# Side-chain replacements in a minibinder against a DNA deaminase immunity protein

How can a small protein cover exposed hydrophobic side chains while also accommodating the carboxylates around them? That was the problem posed by the double-stranded DNA deaminase immunity protein of *Burkholderia cenocepacia*, whose binding site mixed aromatic, aliphatic and acidic residues across a sheet and its loops. All structures and outcomes here were computed rather than measured, and real binding may differ.

Target sequence: MYADDFDGEIEIDEVDSLVEFLSRRPAFDANNFVLTFEESGFPQLNIFAKNDIAVVYYMDIGENFVSKGNSASGGTEKFYENKLGGEVDLSKDCVVSKEQMIEAAKQFFATKQRPEQLTWSEL

Starting binder sequence: SRPYYRQMHRLSGRILEAMSQGKSKSEVVALIIEVAKQEIELLGKIADKIEELENGLADVDEDGYDAEELRAKAIAMANYNVSFNINLLKKLAQ

Backbone model:
Amino acid sequence: MYADDFDGEIEIDEVDSLVEFLSRRPAFDANNFVLTFEESGFPQLNIFAKNDIAVVYYMDIGENFVSKGNSASGGTEKFYENKLGGEVDLSKDCVVSKEQMIEAAKQFFATKQRPEQLTWSEL
Amino acid sequence: SRPYYRQMHRLSGRILEAMSQGKSKSEVVALIIEVAKQEIELLGKIADKIEELENGLADVDEDGYDAEELRAKAIAMANYNVSFNINLLKKLAQ
């Protein structure tokens, strides 16, 4: 599986390597991951991570989703697209835990399909 | 060539970020157009690399792909990017 973050792309063949990679926070206590089996980049998981929180996108032609968290308070949480910054304010309604993000990524790694262990909002 | 694909994958993500932020339909359409322009520029860079390989400047690119492999990848990428962007435009027109 191709796995990309702030520092570049690696190929991941084992779930333990995936979990270790998803724990990296190279800058701003943050990272942005792109996970895909396909050179086209679809389907993919696109993951914003900061500290112990994340926002997860599942992206494919005609099948686009964002994670749905438990919060209903509104407001935004700041994430970063690259190690130089690229600030993105994402709705707190989309925020899930790091643990939920890791489990979703493990399910995508195993099945190549949209993880069922997250609640999703269709885009 | 791989750095160009990584950039394209992330460009598509910016469209979904705008949609999840509740941006207006007109704002999202404008972003899709801007993303498509940048995708065309990146495909142009891959085409320049293909021409260099076909002119014998090297046998393979920095990732070990020959001109035929790069051409196949570029066509596949272009098809997926166009399909993704058209699908979103159709959804916004509803």

The 94-residue binder met the target through helices 1 and 3. Each mutant was built on and compared with the parent, meaning the best design at that point. All replacements were in the binder.

## K91Y

In this binder, K91Y was predicted to reduce binding greatly. Lys91, on helix 3, had packed against the target's terminal Leu123 and hydrogen-bonded to its backbone. A rigid ring may have been a poor substitute for that flexible, charged arm, but the mutant could not be placed reliably on the target, leaving the cause uncertain.

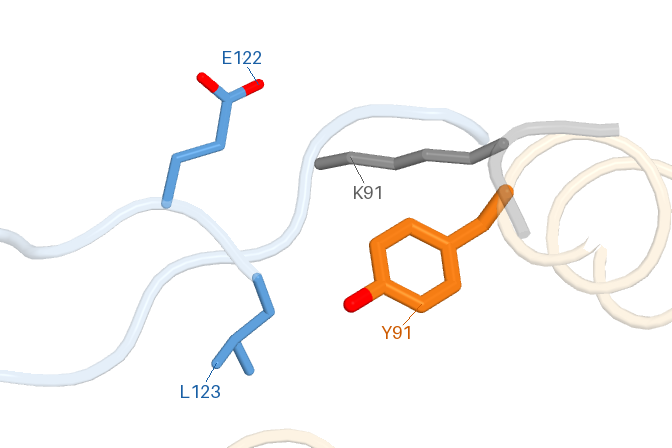
K91Y beside target Glu122 and Leu123, with the old side chain in gray, the new one in orange and target residues in blue. Throughout, dashed lines are the polar contacts of just the one model drawn; the text follows the consensus of the predictions, so the two can differ.

## F84H

Predicted binding after F84H was far weaker. Phe84, on helix 3, had rested against target Phe42, Asp60, Ile61 and Asn64. Histidine lost the Asp60 contact and added a hydrogen bond to Asn64, which apparently could not make up for a smaller, more polar ring beside hydrophobic neighbors.

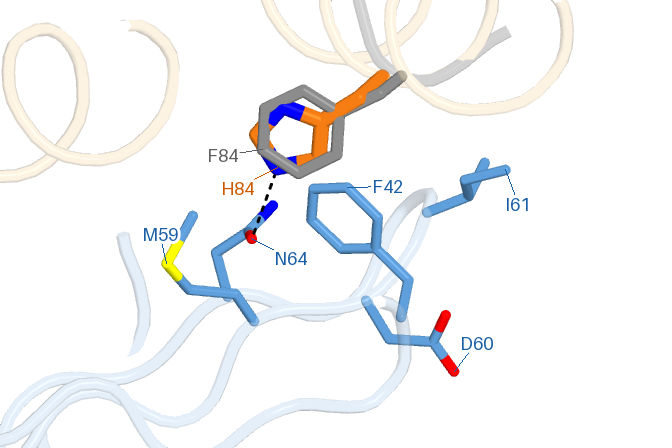
F84H among target Phe42, Met59, Asp60, Ile61 and Asn64.

## E17V

With E17V, modelled binding went up. Glu17, on helix 1, had lain against target Phe48 and Tyr57, with its negative charge near target Glu81. Valine kept both aromatic contacts, so the gain plausibly came from removing repulsion and offering the rings a nonpolar partner. This mutant became the parent.

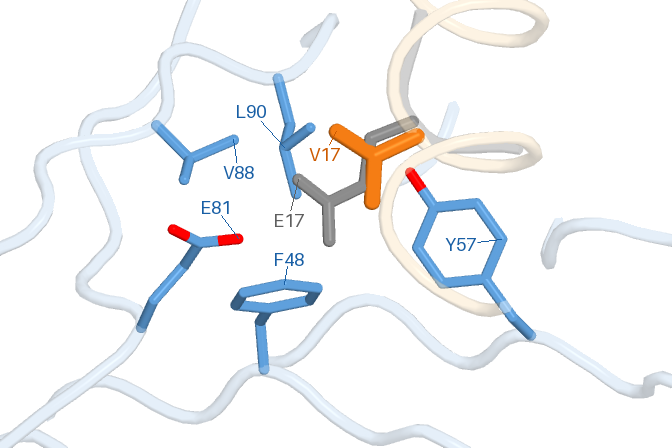
E17V near target Phe48, Tyr57 and Glu81.

## Y5F and G13A

The mutant carrying Y5F and G13A was predicted to bind slightly more tightly than the parent. Both helix 1 positions had only grazed the target. Now Phe5 packed against target Glu39 and Ala13 against target Asn46 and Met59, although binder Ser12 drew back from target Phe42. Alanine also favors a helix more than glycine does, but neither replacement was tested alone. Both were carried forward.

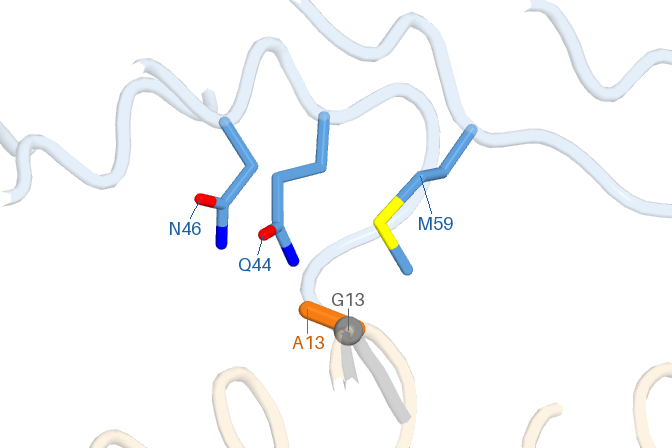
G13A beside target Gln44, Asn46 and Met59.

## S83A

As for S83A, the binder was expected to bind about as well as before. Serine and alanine both touched target Ile61 from helix 3, suggesting that the hydroxyl contributed little. The parent kept Ser83.

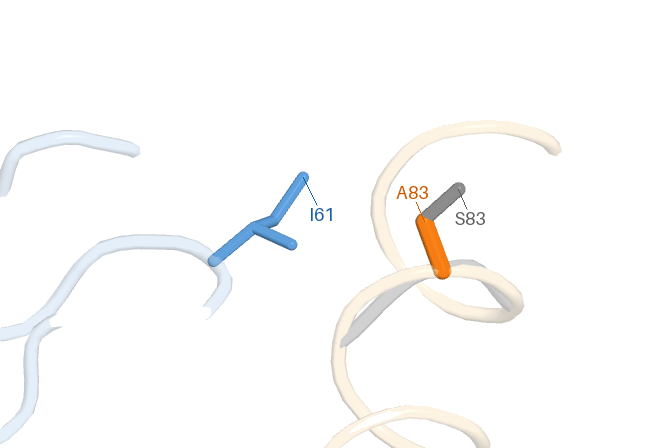
S83A next to target Ile61.

## V17G

With V17G in place, computed binding was weaker than for the parent. Glycine lost valine's contact with target Phe48 and scarcely reached Tyr57. An absence of negative charge thus seemed insufficient: the position probably also needed a side chain to cover the rings, and glycine may have loosened the helix. Val17 stayed.

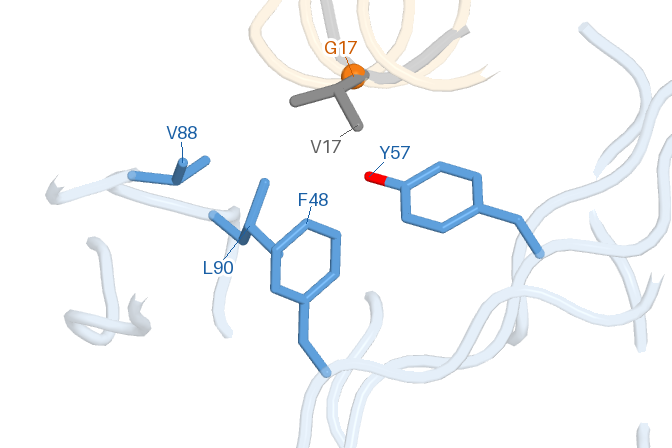
V17G near target Phe48, Tyr57, Val88 and Leu90.

## R2L and S12F

In this binder, R2L together with S12F reduced predicted binding. Arg2, early in helix 1, had contacted target Tyr2 and formed a salt bridge with Glu9, whereas leucine merely leaned on Glu9. Phe12 reached target Phe42, and binder Arg6 switched its salt bridge from target Asp4 to Glu9. Lost charge pairing was a plausible cost, but so was the bulk of Phe12. Neither replacement was kept.

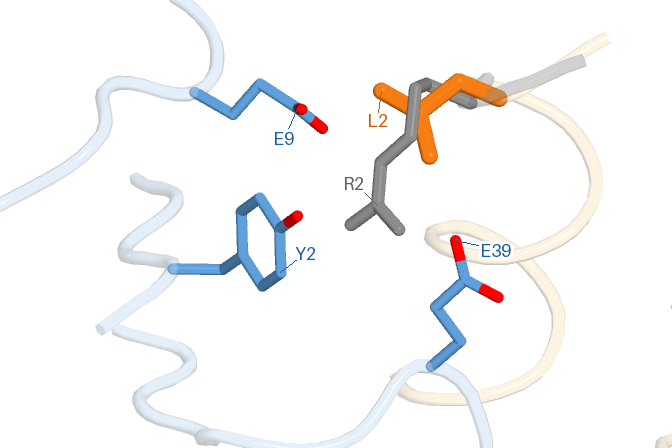
R2L beside target Tyr2, Glu9 and Glu39.

## Y65N

Modelled binding after Y65N was about the same. Tyr65, in a binder loop, had only brushed target Tyr2 and Glu39, and asparagine made no lasting contact. There seemed little to lose here, and the parent was retained.

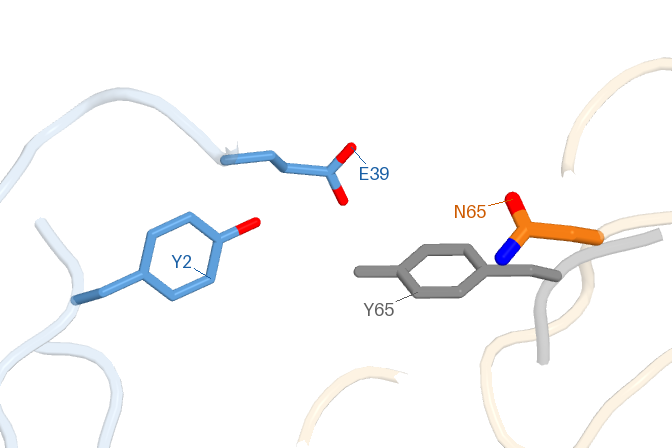
Y65N with target Tyr2 and Glu39.

## V17M and Y80L

With V17M and Y80L, predicted binding essentially stayed put. Met17 covered target Phe48 and Tyr57 as valine had, while Leu80, on helix 3, took over tyrosine's contacts with target Ser40, Phe42 and Ile61. Both sites appeared to accept another hydrophobic shape, although opposing effects could have cancelled. The pair was not carried forward.

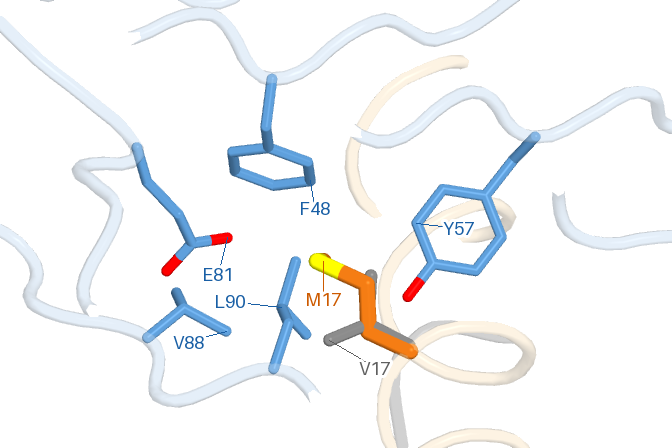
V17M near target Phe48, Tyr57 and Glu81.

## H9R

The H9R mutant was computed to be roughly on par with the parent. His9, on helix 1, had hydrogen-bonded to the backbone of target Glu39 and Gly41. Arginine gave up the Gly41 bond and gained salt bridges to target Glu9 and Glu39. Exposed ion pairs compete with water, which, along with packing lost elsewhere, may explain why they brought no gain. His9 stayed.

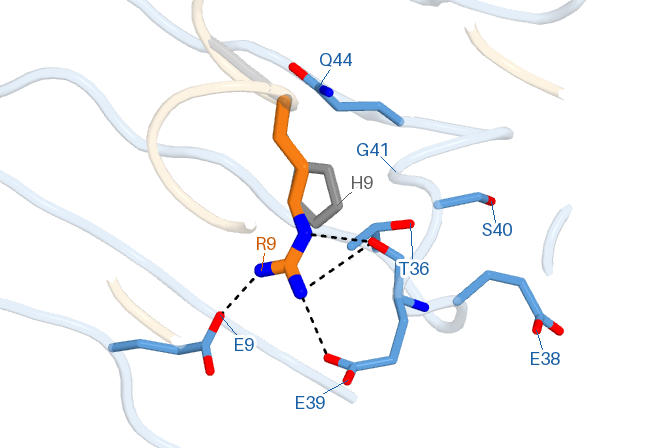
H9R among target Glu9, Glu39, Gly41 and Gln44.

## S12V

As for S12V, the binder ended up with much the same predicted affinity. Ser12, on helix 1, had hardly reached target Phe42 and Met59. Valine packed against Phe42, but helix 3 lost contacts with target Ser40, Ile61 and Leu123, perhaps offsetting that addition. The parent was unchanged.

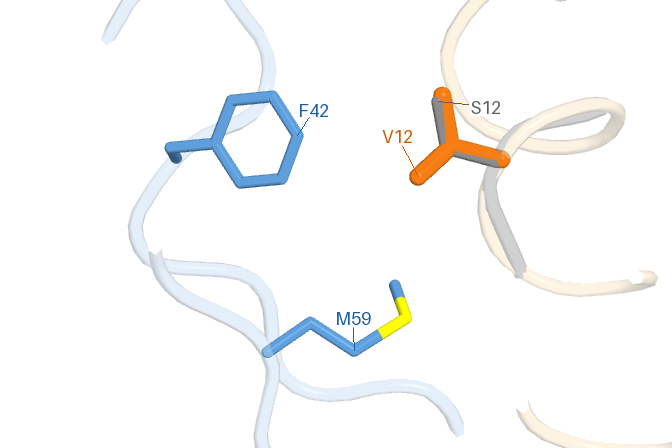
S12V beside target Phe42 and Met59.

## S20A and L88I

With S20A and L88I in place, expected binding was about the same as for the parent. Ala20, on helix 1, still touched target Tyr57 but lacked serine's hydrogen bond to it. On helix 3, Leu88 had skimmed target Asn64, and isoleucine found no steady partner. The hydrogen bond seemed dispensable, at least in this pairing. Neither replacement was retained.

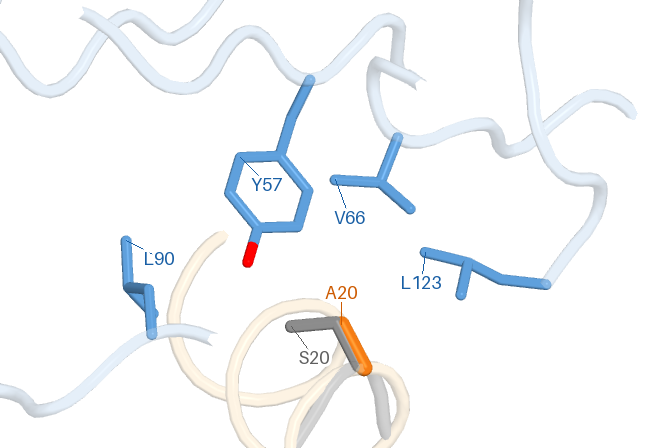
S20A near target Tyr57, Val66, Leu90 and Leu123.

## R10Y and A13W

In this binder, R10Y with A13W did not appreciably alter predicted binding. Arg10, on helix 1, had formed a salt bridge with target Asp4 and hydrogen bonds with Asn32. Tyrosine traded these for a hydrogen bond and packing with Asp4, while still touching target Val34. Trp13 lost alanine's contact with target Met59 but spread over Asn32, Val34, Asn46, Ile47, Phe48 and Tyr57. Broader packing may have balanced the lost polar interactions. The parent remained as it was.

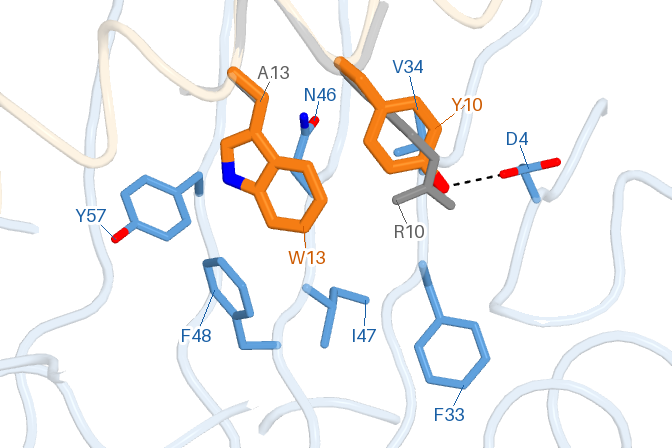
R10Y and A13W with target Asp4, Val34, Asn46, Phe48 and Tyr57.

## V60D

Computed binding after V60D was essentially unchanged. Neither side chain at this binder loop position made steady contact with the target, so the added charge was presumably too distant to matter. Val60 stayed.

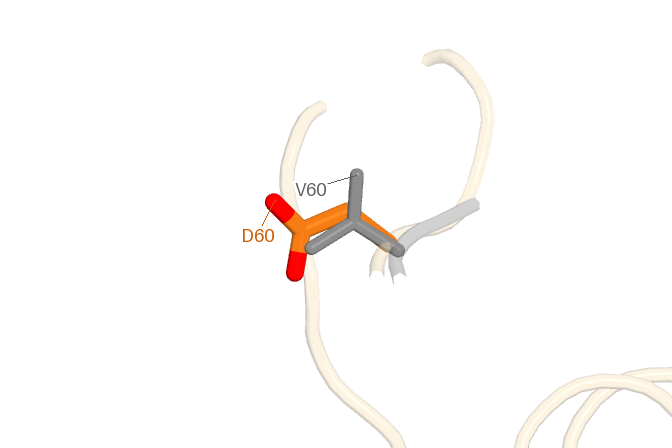
V60D, with no target residue close enough to be drawn.

## S12N

With S12N, predicted binding went up slightly. Asparagine packed against target Met59, which serine had only grazed, while binder Ala13 lost its contact there. Elsewhere, binder Arg6 gained a salt bridge to target Glu9, and binder His9 and Tyr65 settled against target Thr36 and Glu39, respectively. The small benefit may have been spread across these adjustments. S12N was kept.

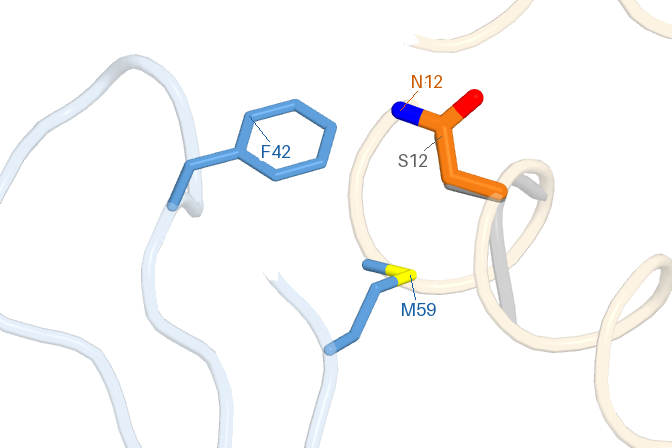
S12N beside target Phe42 and Met59.

## Y5F, S12N, G13A and E17V together

The best design overall combined Y5F, S12N, G13A and E17V. It was predicted to bind far better than the starting binder, with a confidently modelled interface.

Final binder sequence: SRPYFRQMHRLNARILVAMSQGKSKSEVVALIIEVAKQEIELLGKIADKIEELENGLADVDEDGYDAEELRAKAIAMANYNVSFNINLLKKLAQ

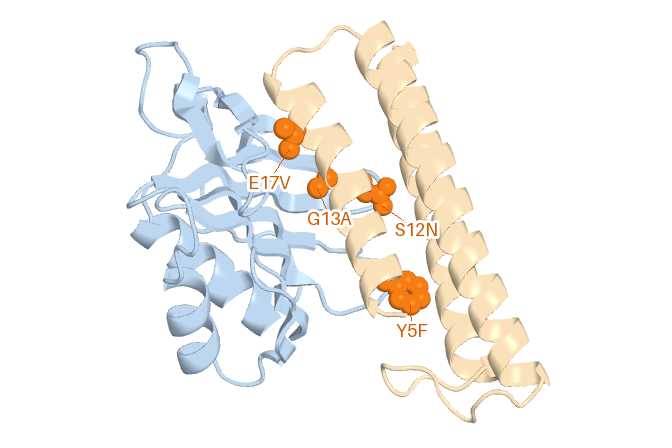
The whole final complex, with the target in pale blue, the binder in pale orange and side chains that differ from the start as orange spheres.

## What the predictions favored

On helix 1, the predictions favored a hydrophobic side chain at binder position 17, covering target Phe48 and Tyr57 without bringing negative charge near Glu81. Valine served, and methionine was tolerated alongside Y80L. Smaller gains came with Asn12 and with the Phe5 and Ala13 pair. Binder Arg2, Arg6, Arg10, Arg14 and Lys73 paired with target carboxylates, although their individual contributions were not isolated.

On helix 3, the predictions favored a nonpolar ring at position 84, against target Phe42 and Ile61, and lysine at position 91, beside target Glu122 and Leu123. Only one alternative was tried at each, but these produced the largest predicted losses.

The choices to avoid in the binder were His84, Tyr91, glutamate or glycine at position 17, and Leu2 combined with Phe12. Extra salt bridges or broader packing did not by themselves ensure better predicted binding. The favored binder kept its helix 3 contacts, met exposed rings with nonpolar side chains and held like charges apart.